# Antibody Fv variants against an HTH merR-type domain-containing protein

Target, from the Terrabacteria group: MRITEAAKRLGMSPRMLRYRESLGLLPPVREQGAHRRFGPEELSAVAQGVELERRFDISPGELAFALRVLSEPAVAQAVRDLGLRIGRLQAPRRALDFEKEKALRLLQGRTGPARPGHGAEPAGHADRRPPDRSWE

Starting Fv, with heavy (HC) and light (LC) chains each numbered sequentially: VH: EVQLVQSGAEVKKPGASVKVSCKASGYTFTDFYTHWVRQAPGQGLEWIGGIFPGDGRTVYRRKFQGRVTMTADTSTSTVYMELSSLRSEDTAVYYCARLTFDNALDVWGQGTLVTVSS VL: DVQVTQSPSSLSASVGDRVTITCRSSQSRPSGNRNNYFSWYLHKPGKAPQLLIYEDTNRASGVPDRFSGSGSGTDFTLTISSLQPEDFATYYCMQTRGSRATFGQGTKVEIK

Predicted structure:
Amino acid sequence: MRITEAAKRLGMSPRMLRYRESLGLLPPVREQGAHRRFGPEELSAVAQGVELERRFDISPGELAFALRVLSEPAVAQAVRDLGLRIGRLQAPRRALDFEKEKALRLLQGRTGPARPGHGAEPAGHADRRPPDRSWE
Amino acid sequence: EVQLVQSGAEVKKPGASVKVSCKASGYTFTDFYTHWVRQAPGQGLEWIGGIFPGDGRTVYRRKFQGRVTMTADTSTSTVYMELSSLRSEDTAVYYCARLTFDNALDVWGQGTLVTVSS
Amino acid sequence: DVQVTQSPSSLSASVGDRVTITCRSSQSRPSGNRNNYFSWYLHKPGKAPQLLIYEDTNRASGVPDRFSGSGSGTDFTLTISSLQPEDFATYYCMQTRGSRATFGQGTKVEIK
């Protein structure tokens, strides 16, 4: 079916359906030729996305970014690094256990075993620049 | 054609329960919330809650929490709303309606009059 | 739940008048296109409510172009540009947040 009929069936404006498509929230399946086609698979994918937005109180743009985090290792790593820096995420338990054990040995005798590297990476010490206020 | 067809009028005593059905046709039942809305005599429209038949998830207005239960039967494309511990204030016309993806109620059932009287 | 305040509660107007009805949400609409748009309904006695406006400004199928919706971050408005005899009805706005919904109190429009 064409985009305008698909939008009507969903009770969504064609503009909103195209917006979600532009964010990558629909499967990329298309007929070659003059017309875009929406099938049951595309409609079901929109339904699932809208339900996630309702359930978690997020926008289509926020959902799209979440999908980028899941699909793009560089984005995932950048977001994880921020989470570790601000304390919303925790380092793996094994790394924390090594740091605790190393500290304990240093306190007891000053001759502890070789330090494990995990969790010893510089904590999220990055120069935090003030936010740009142009967004309002 | 998208349609919602509701069960017939009910007369109940205070303290009883009522179960109203809403049969859907012409669309993918599991992709849309079905909401319930009532209008008591001389009053405005009042949202009661909704159900997502795809996984059975419900949302209820806090006023009705504990007295309302919504269920869905995907094999018959039918939603049920049960309201318990009925009071005279529950006398109303009860509507089911489909929630669109842009959160509008575009298709409504014909309404079910529930009368609660001694 | 979001509270929605609708005004006026009633009005009387003549055929041909411009009529304006306003809804205000207790919560500002969040940035982005979160699913918390306003919609408008017409309700006549003995009939099911009828969707007029969805997504703040879009007319539902078959709704005459004299009906329009508009809004800002403070208020959402239904306008009937030239009132017709068949427009005698009670009008409701509705706003959602997540999958939860709230109706305004309603506006009864009476034709003089």

All structures and binding effects here are computed predictions, not measurements.

## HC Leu99Asp

HC Leu99Asp ranks far below the starting design. The leucine only grazes target Arg54, and the variant cannot be placed reliably. Aspartate could in principle pair with arginine, but a charge at this base of CDR-H3 may disturb the loop's packing.

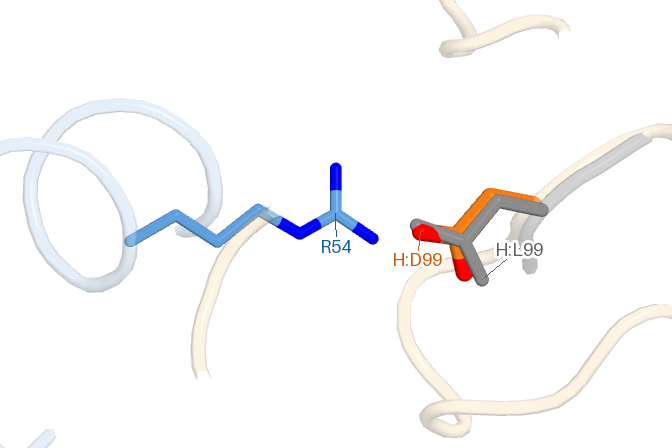
HC Leu99Asp near target Arg54 on the earlier pose, with the old side chain gray, the new orange and the target blue. These views use one predicted model apiece and draw its polar contacts as dashes; some don't hold up in repeat predictions, and the text doesn't count them.

## HC Phe101Trp

HC Phe101Trp is predicted to impair binding. Phenylalanine sits among target Leu10, Met12, Val46, Ala47 and Val50, with a backbone hydrogen bond to Leu10. Tryptophan gives no dependable pose, perhaps because its double ring is too large for this hydrophobic patch.

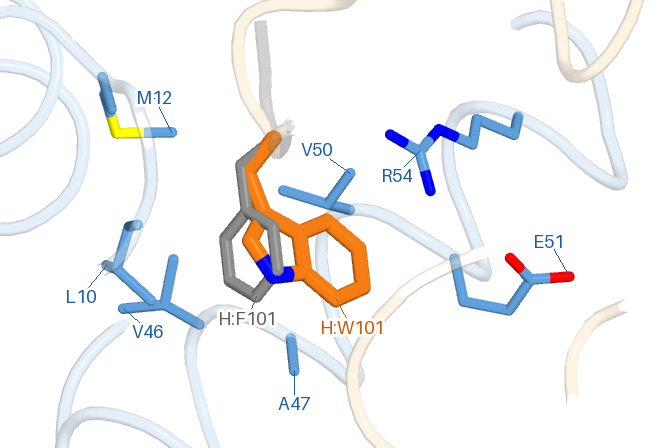
HC Phe101Trp on the earlier pose, with target Leu10, Met12, Val46, Ala47, Val50, Glu51 and Arg54.

## HC Phe52Tyr + LC Asn33Ser + LC Asn36Ser

This variant ranks higher and becomes the working design. HC Tyr52 lies against target Glu51, as phenylalanine does. LC Ser33 gives up the contact with target Met16, and LC position 36 has no steady partner before or after. Nearby, LC Arg34 gains packing with target Asp57, and LC Asn35 with target Glu53. CDR-L1 may settle better, though no single change can take the credit.

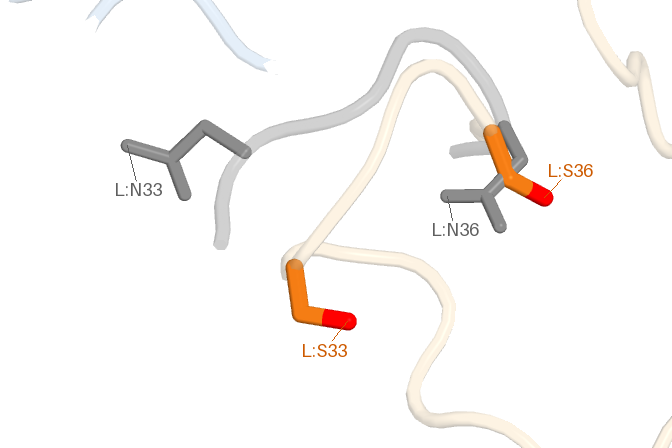
LC Asn33Ser + LC Asn36Ser on the new pose, with no target residue close enough to draw.

## HC Phe101Leu

Predicted affinity increases with HC Phe101Leu, which is carried forward. Leucine keeps the same hydrophobic partners and the backbone bond to target Leu10. The contacts therefore do not explain the gain; a smaller, branched side chain may simply fit more comfortably.

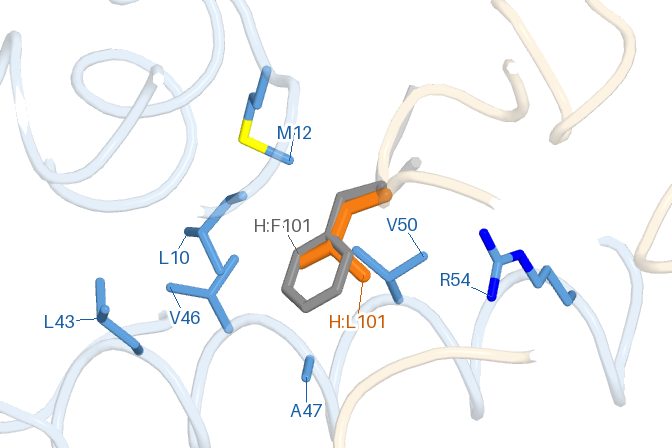
HC Phe101Leu among target Leu10, Met12, Leu43, Val46, Ala47, Val50 and Arg54.

## HC Leu101Asp + HC Asp102Gly + LC Asn35Phe + LC Arg97Ala

These changes score far below the working design, with no reliable pose. They put a charge where HC Leu101 meets the hydrophobic patch and remove the HC Asp102 side chain that bonds to target Ser13's backbone. LC Arg97's salt bridge to target Asp57 becomes impossible, and a bulky ring replaces LC Asn35 beside target Glu53 and Arg54. Any of these could contribute.

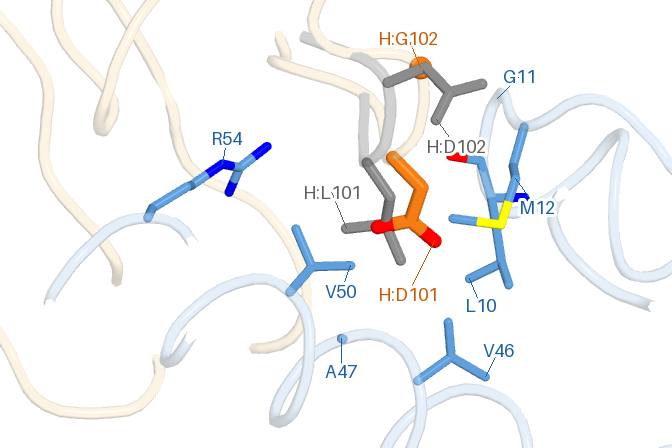
HC Leu101Asp + HC Asp102Gly on the earlier pose, with target Leu10, Gly11, Met12, Val46, Ala47, Val50 and Arg54.

## HC Tyr52His + HC Arg57Glu + LC Gly98Asp

Predicted binding is much weaker for this combination, and its placement is uncertain. In the working design, HC Tyr52 rests against target Glu51, HC Arg57 forms a salt bridge with it, and LC Gly98 brushes target Arg54. Glutamate facing Glu51 plausibly turns attraction into repulsion, although that effect is not isolated.

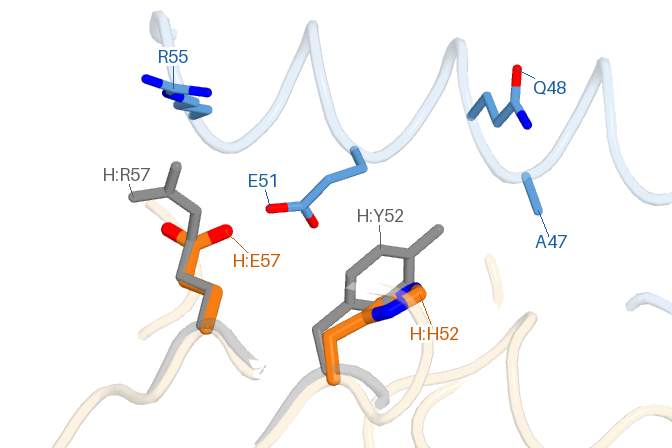
HC Arg57Glu + HC Tyr52His on the earlier pose, with target Ala47, Gln48, Glu51 and Arg55.

## HC Tyr52Phe + HC Arg57Tyr + LC Pro30Arg

The variant ranks far lower and yields no trustworthy complex. It removes a hydroxyl from the ring beside target Glu51, along with the charge that pairs with that glutamate. LC Pro30 has no steady target contact, but replacing it could loosen CDR-L1.

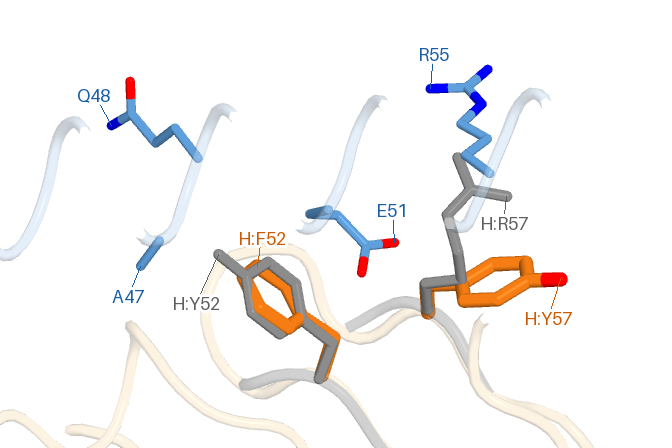
HC Arg57Tyr + HC Tyr52Phe on the earlier pose, with target Ala47, Gln48, Glu51 and Arg55.

## HC Asn103Gln

Predicted affinity decreases sharply with HC Asn103Gln. Asparagine hydrogen-bonds to target Arg54, whereas glutamine makes only glancing contact. The pose shifts, and a new backbone bond between HC Asp102 and target Gly11 does not compensate. Both side chains are amides, so length appears to matter here.

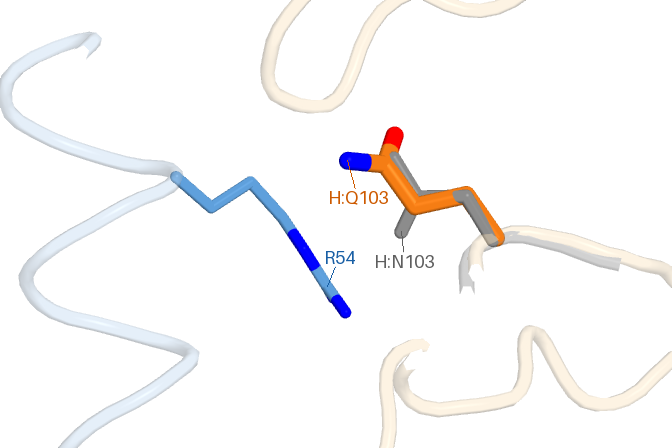
HC Asn103Gln beside target Arg54.

## HC Tyr52Phe + LC Gly32Met + LC Gly98Ala

This set scores far below the working design, leaving its binding mode unresolved. Beforehand, HC Tyr52 contacts target Glu51, LC Gly98 skims target Arg54 and LC Gly32 has no stable partner. These contacts explain little; the glycines may permit loop shapes that larger residues resist.

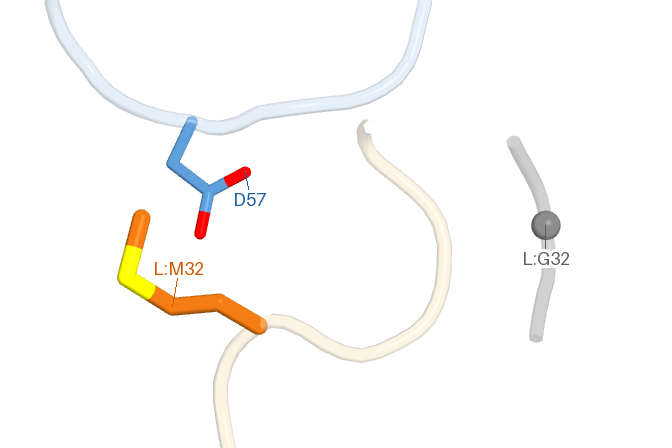
LC Gly32Met on the earlier pose, near target Asp57.

## HC Phe32Val + HC Asp102Tyr + LC Tyr54Leu

Together these changes are predicted to impair binding greatly, and no convincing pose emerges. All three sites border one target stretch: HC Phe32 meets Leu10, HC Asp102 engages Met12 and Ser13, and framework LC Tyr54 lightly touches Gly11 through Ser13. Removing two rings and adding another may spoil the fit.

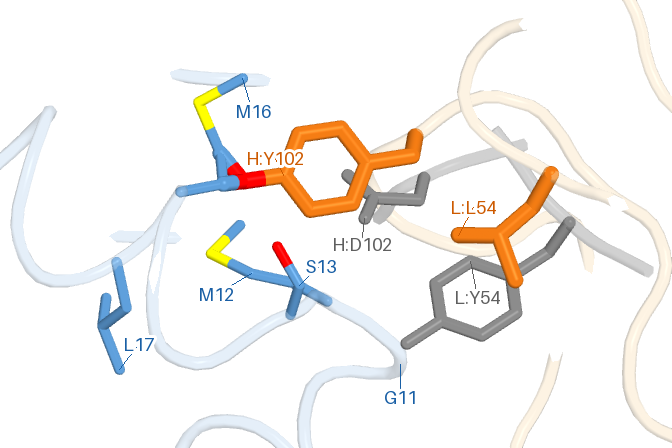
HC Asp102Tyr + LC Tyr54Leu with target Gly11, Met12, Ser13, Met16 and Leu17.

## HC Arg57Tyr

On its own, HC Arg57Tyr ranks far lower. Arginine pairs with target Glu51 while lying against the like-charged target Arg55; with tyrosine, the binder finds no reliable placement. In this working design, the salt bridge seems to outweigh the repulsion.

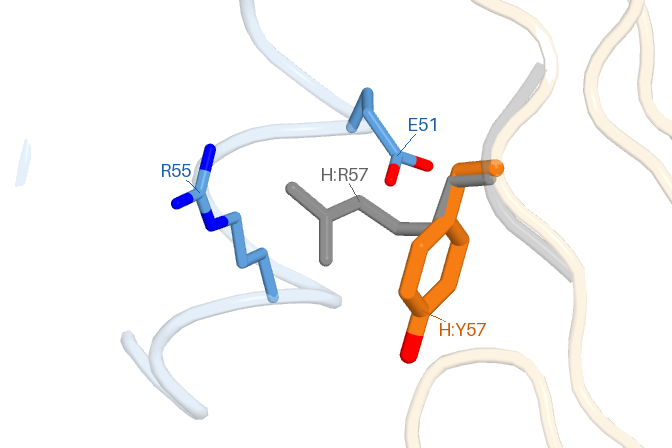
HC Arg57Tyr on the earlier pose, with target Glu51 and Arg55.

## HC Phe29Ile + HC Asp31Tyr + HC Asp55Ser + HC Arg57Tyr

Predicted binding is stronger, and all four changes enter the working design. HC Tyr31 gives up aspartate's hydrogen bond to target Ser44 but extends its packing from target Ser44 and Ala47 to Leu10 and Leu43, a largely nonpolar surface suited to a ring. HC Tyr57 rests against target Arg55 without the repulsion or the Glu51 salt bridge. HC Ser55 just reaches target Glu51, and HC position 29 still has no steady contact.

In CDR-H3, HC Leu99 now packs against target Arg54, and HC Leu101 and Asp102 gain backbone bonds to target Gly11, while the bond to target Ser13 is lost. Since HC Arg57Tyr alone scores poorly, its companions apparently compensate or alter its surroundings. HC Tyr31 is a plausible contributor, but is not tested separately.

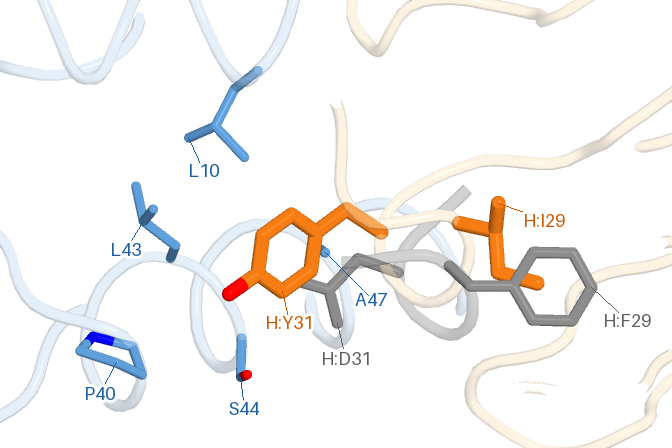
HC Asp31Tyr + HC Phe29Ile with target Leu10, Pro40, Leu43, Ser44 and Ala47.

## HC Leu99Phe + HC Leu101Phe + LC Ser31Gly

This variant scores far below the new working design. HC Phe99 still meets target Arg54, and LC position 31 remains without a steady partner, but the pose shifts. HC position 101 loses its backbone bonds to target Leu10 and Gly11, and HC Thr100 and Asp102 lose contacts with Gly11. New hydrogen bonds from HC Ser55 to target Arg55 and LC Ser99 to target Arg54 do not make up the difference. The added bulk may displace CDR-H3.

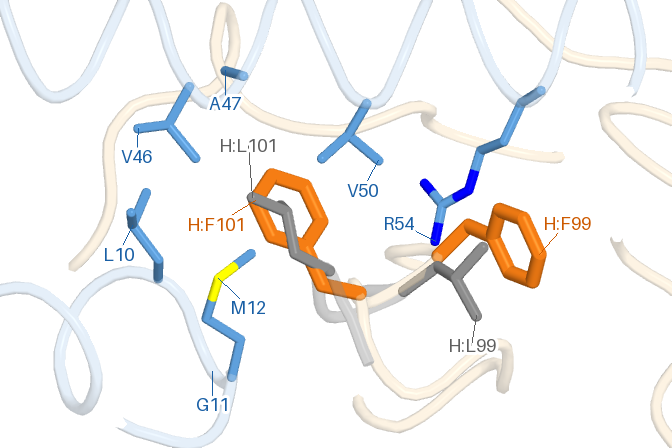
HC Leu101Phe + HC Leu99Phe with target Leu10, Gly11, Met12, Val46, Ala47, Val50 and Arg54.

## LC Gly32His

LC Gly32His leaves predicted binding about the same and is not kept. Glycine grazes target Asp57, while histidine has no steady contact in a shifted pose. Glycine thus appears dispensable here, at least in this working design.

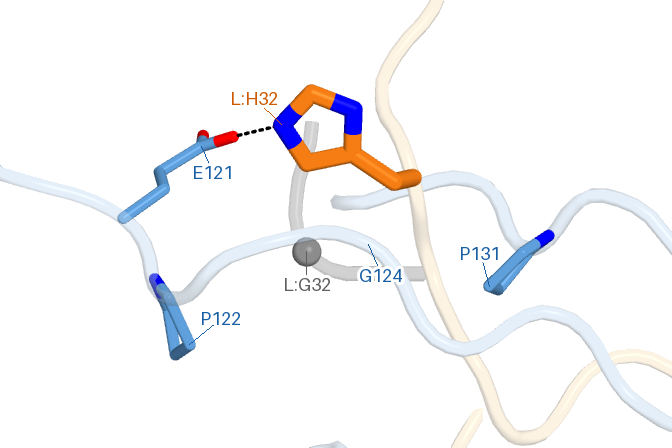
LC Gly32His on the new pose, with target Glu121, Pro122, Gly124 and Pro131.

## Final design

The best design ranks far above the start and has a confidently predicted interface. It carries HC Phe29Ile + Asp31Tyr + Phe52Tyr + Asp55Ser + Arg57Tyr + Phe101Leu and LC Asn33Ser + Asn36Ser.

Final sequence: VH: EVQLVQSGAEVKKPGASVKVSCKASGYTITYFYTHWVRQAPGQGLEWIGGIYPGSGYTVYRRKFQGRVTMTADTSTSTVYMELSSLRSEDTAVYYCARLTLDNALDVWGQGTLVTVSS VL: DVQVTQSPSSLSASVGDRVTITCRSSQSRPSGSRNSYFSWYLHKPGKAPQLLIYEDTNRASGVPDRFSGSGSGTDFTLTISSLQPEDFATYYCMQTRGSRATFGQGTKVEIK

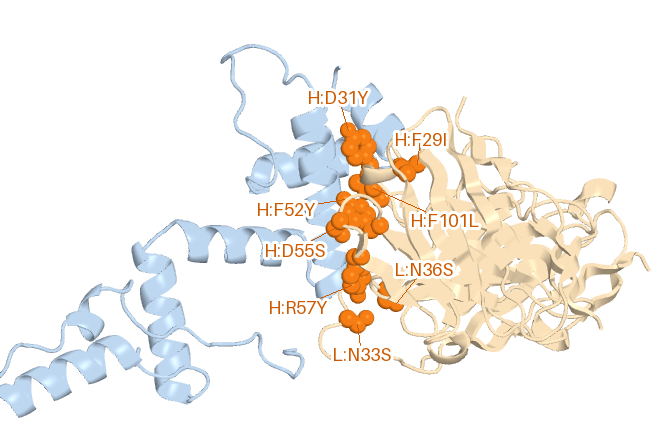
The final complex, with the target pale blue, the binder pale orange and changed side chains as orange spheres.

## What the target wants

The predictions favor a CDR-H3 whose backbone bonds to target Leu10 and Gly11, with leucine at HC 101 on the hydrophobic patch. At target Arg54, they prefer leucine at HC 99 and asparagine's short amide at HC 103.

Aromatic residues surround this core: HC Tyr31 and Phe32 by target Leu10, HC Tyr33 and Tyr52 on target Glu51, and HC Tyr57 on target Arg55. The light chain supplies polar partners, with LC Arg34 pairing with target Glu62 and LC Asn35 hydrogen-bonding to target Asp57 and nearby backbone.

The predictions disfavor aspartate at HC 99, tryptophan at HC 101, glutamine at HC 103, and probably charge on the hydrophobic patch. They support replacing HC Arg57 with tyrosine only alongside the accompanying CDR-H1 and CDR-H2 changes.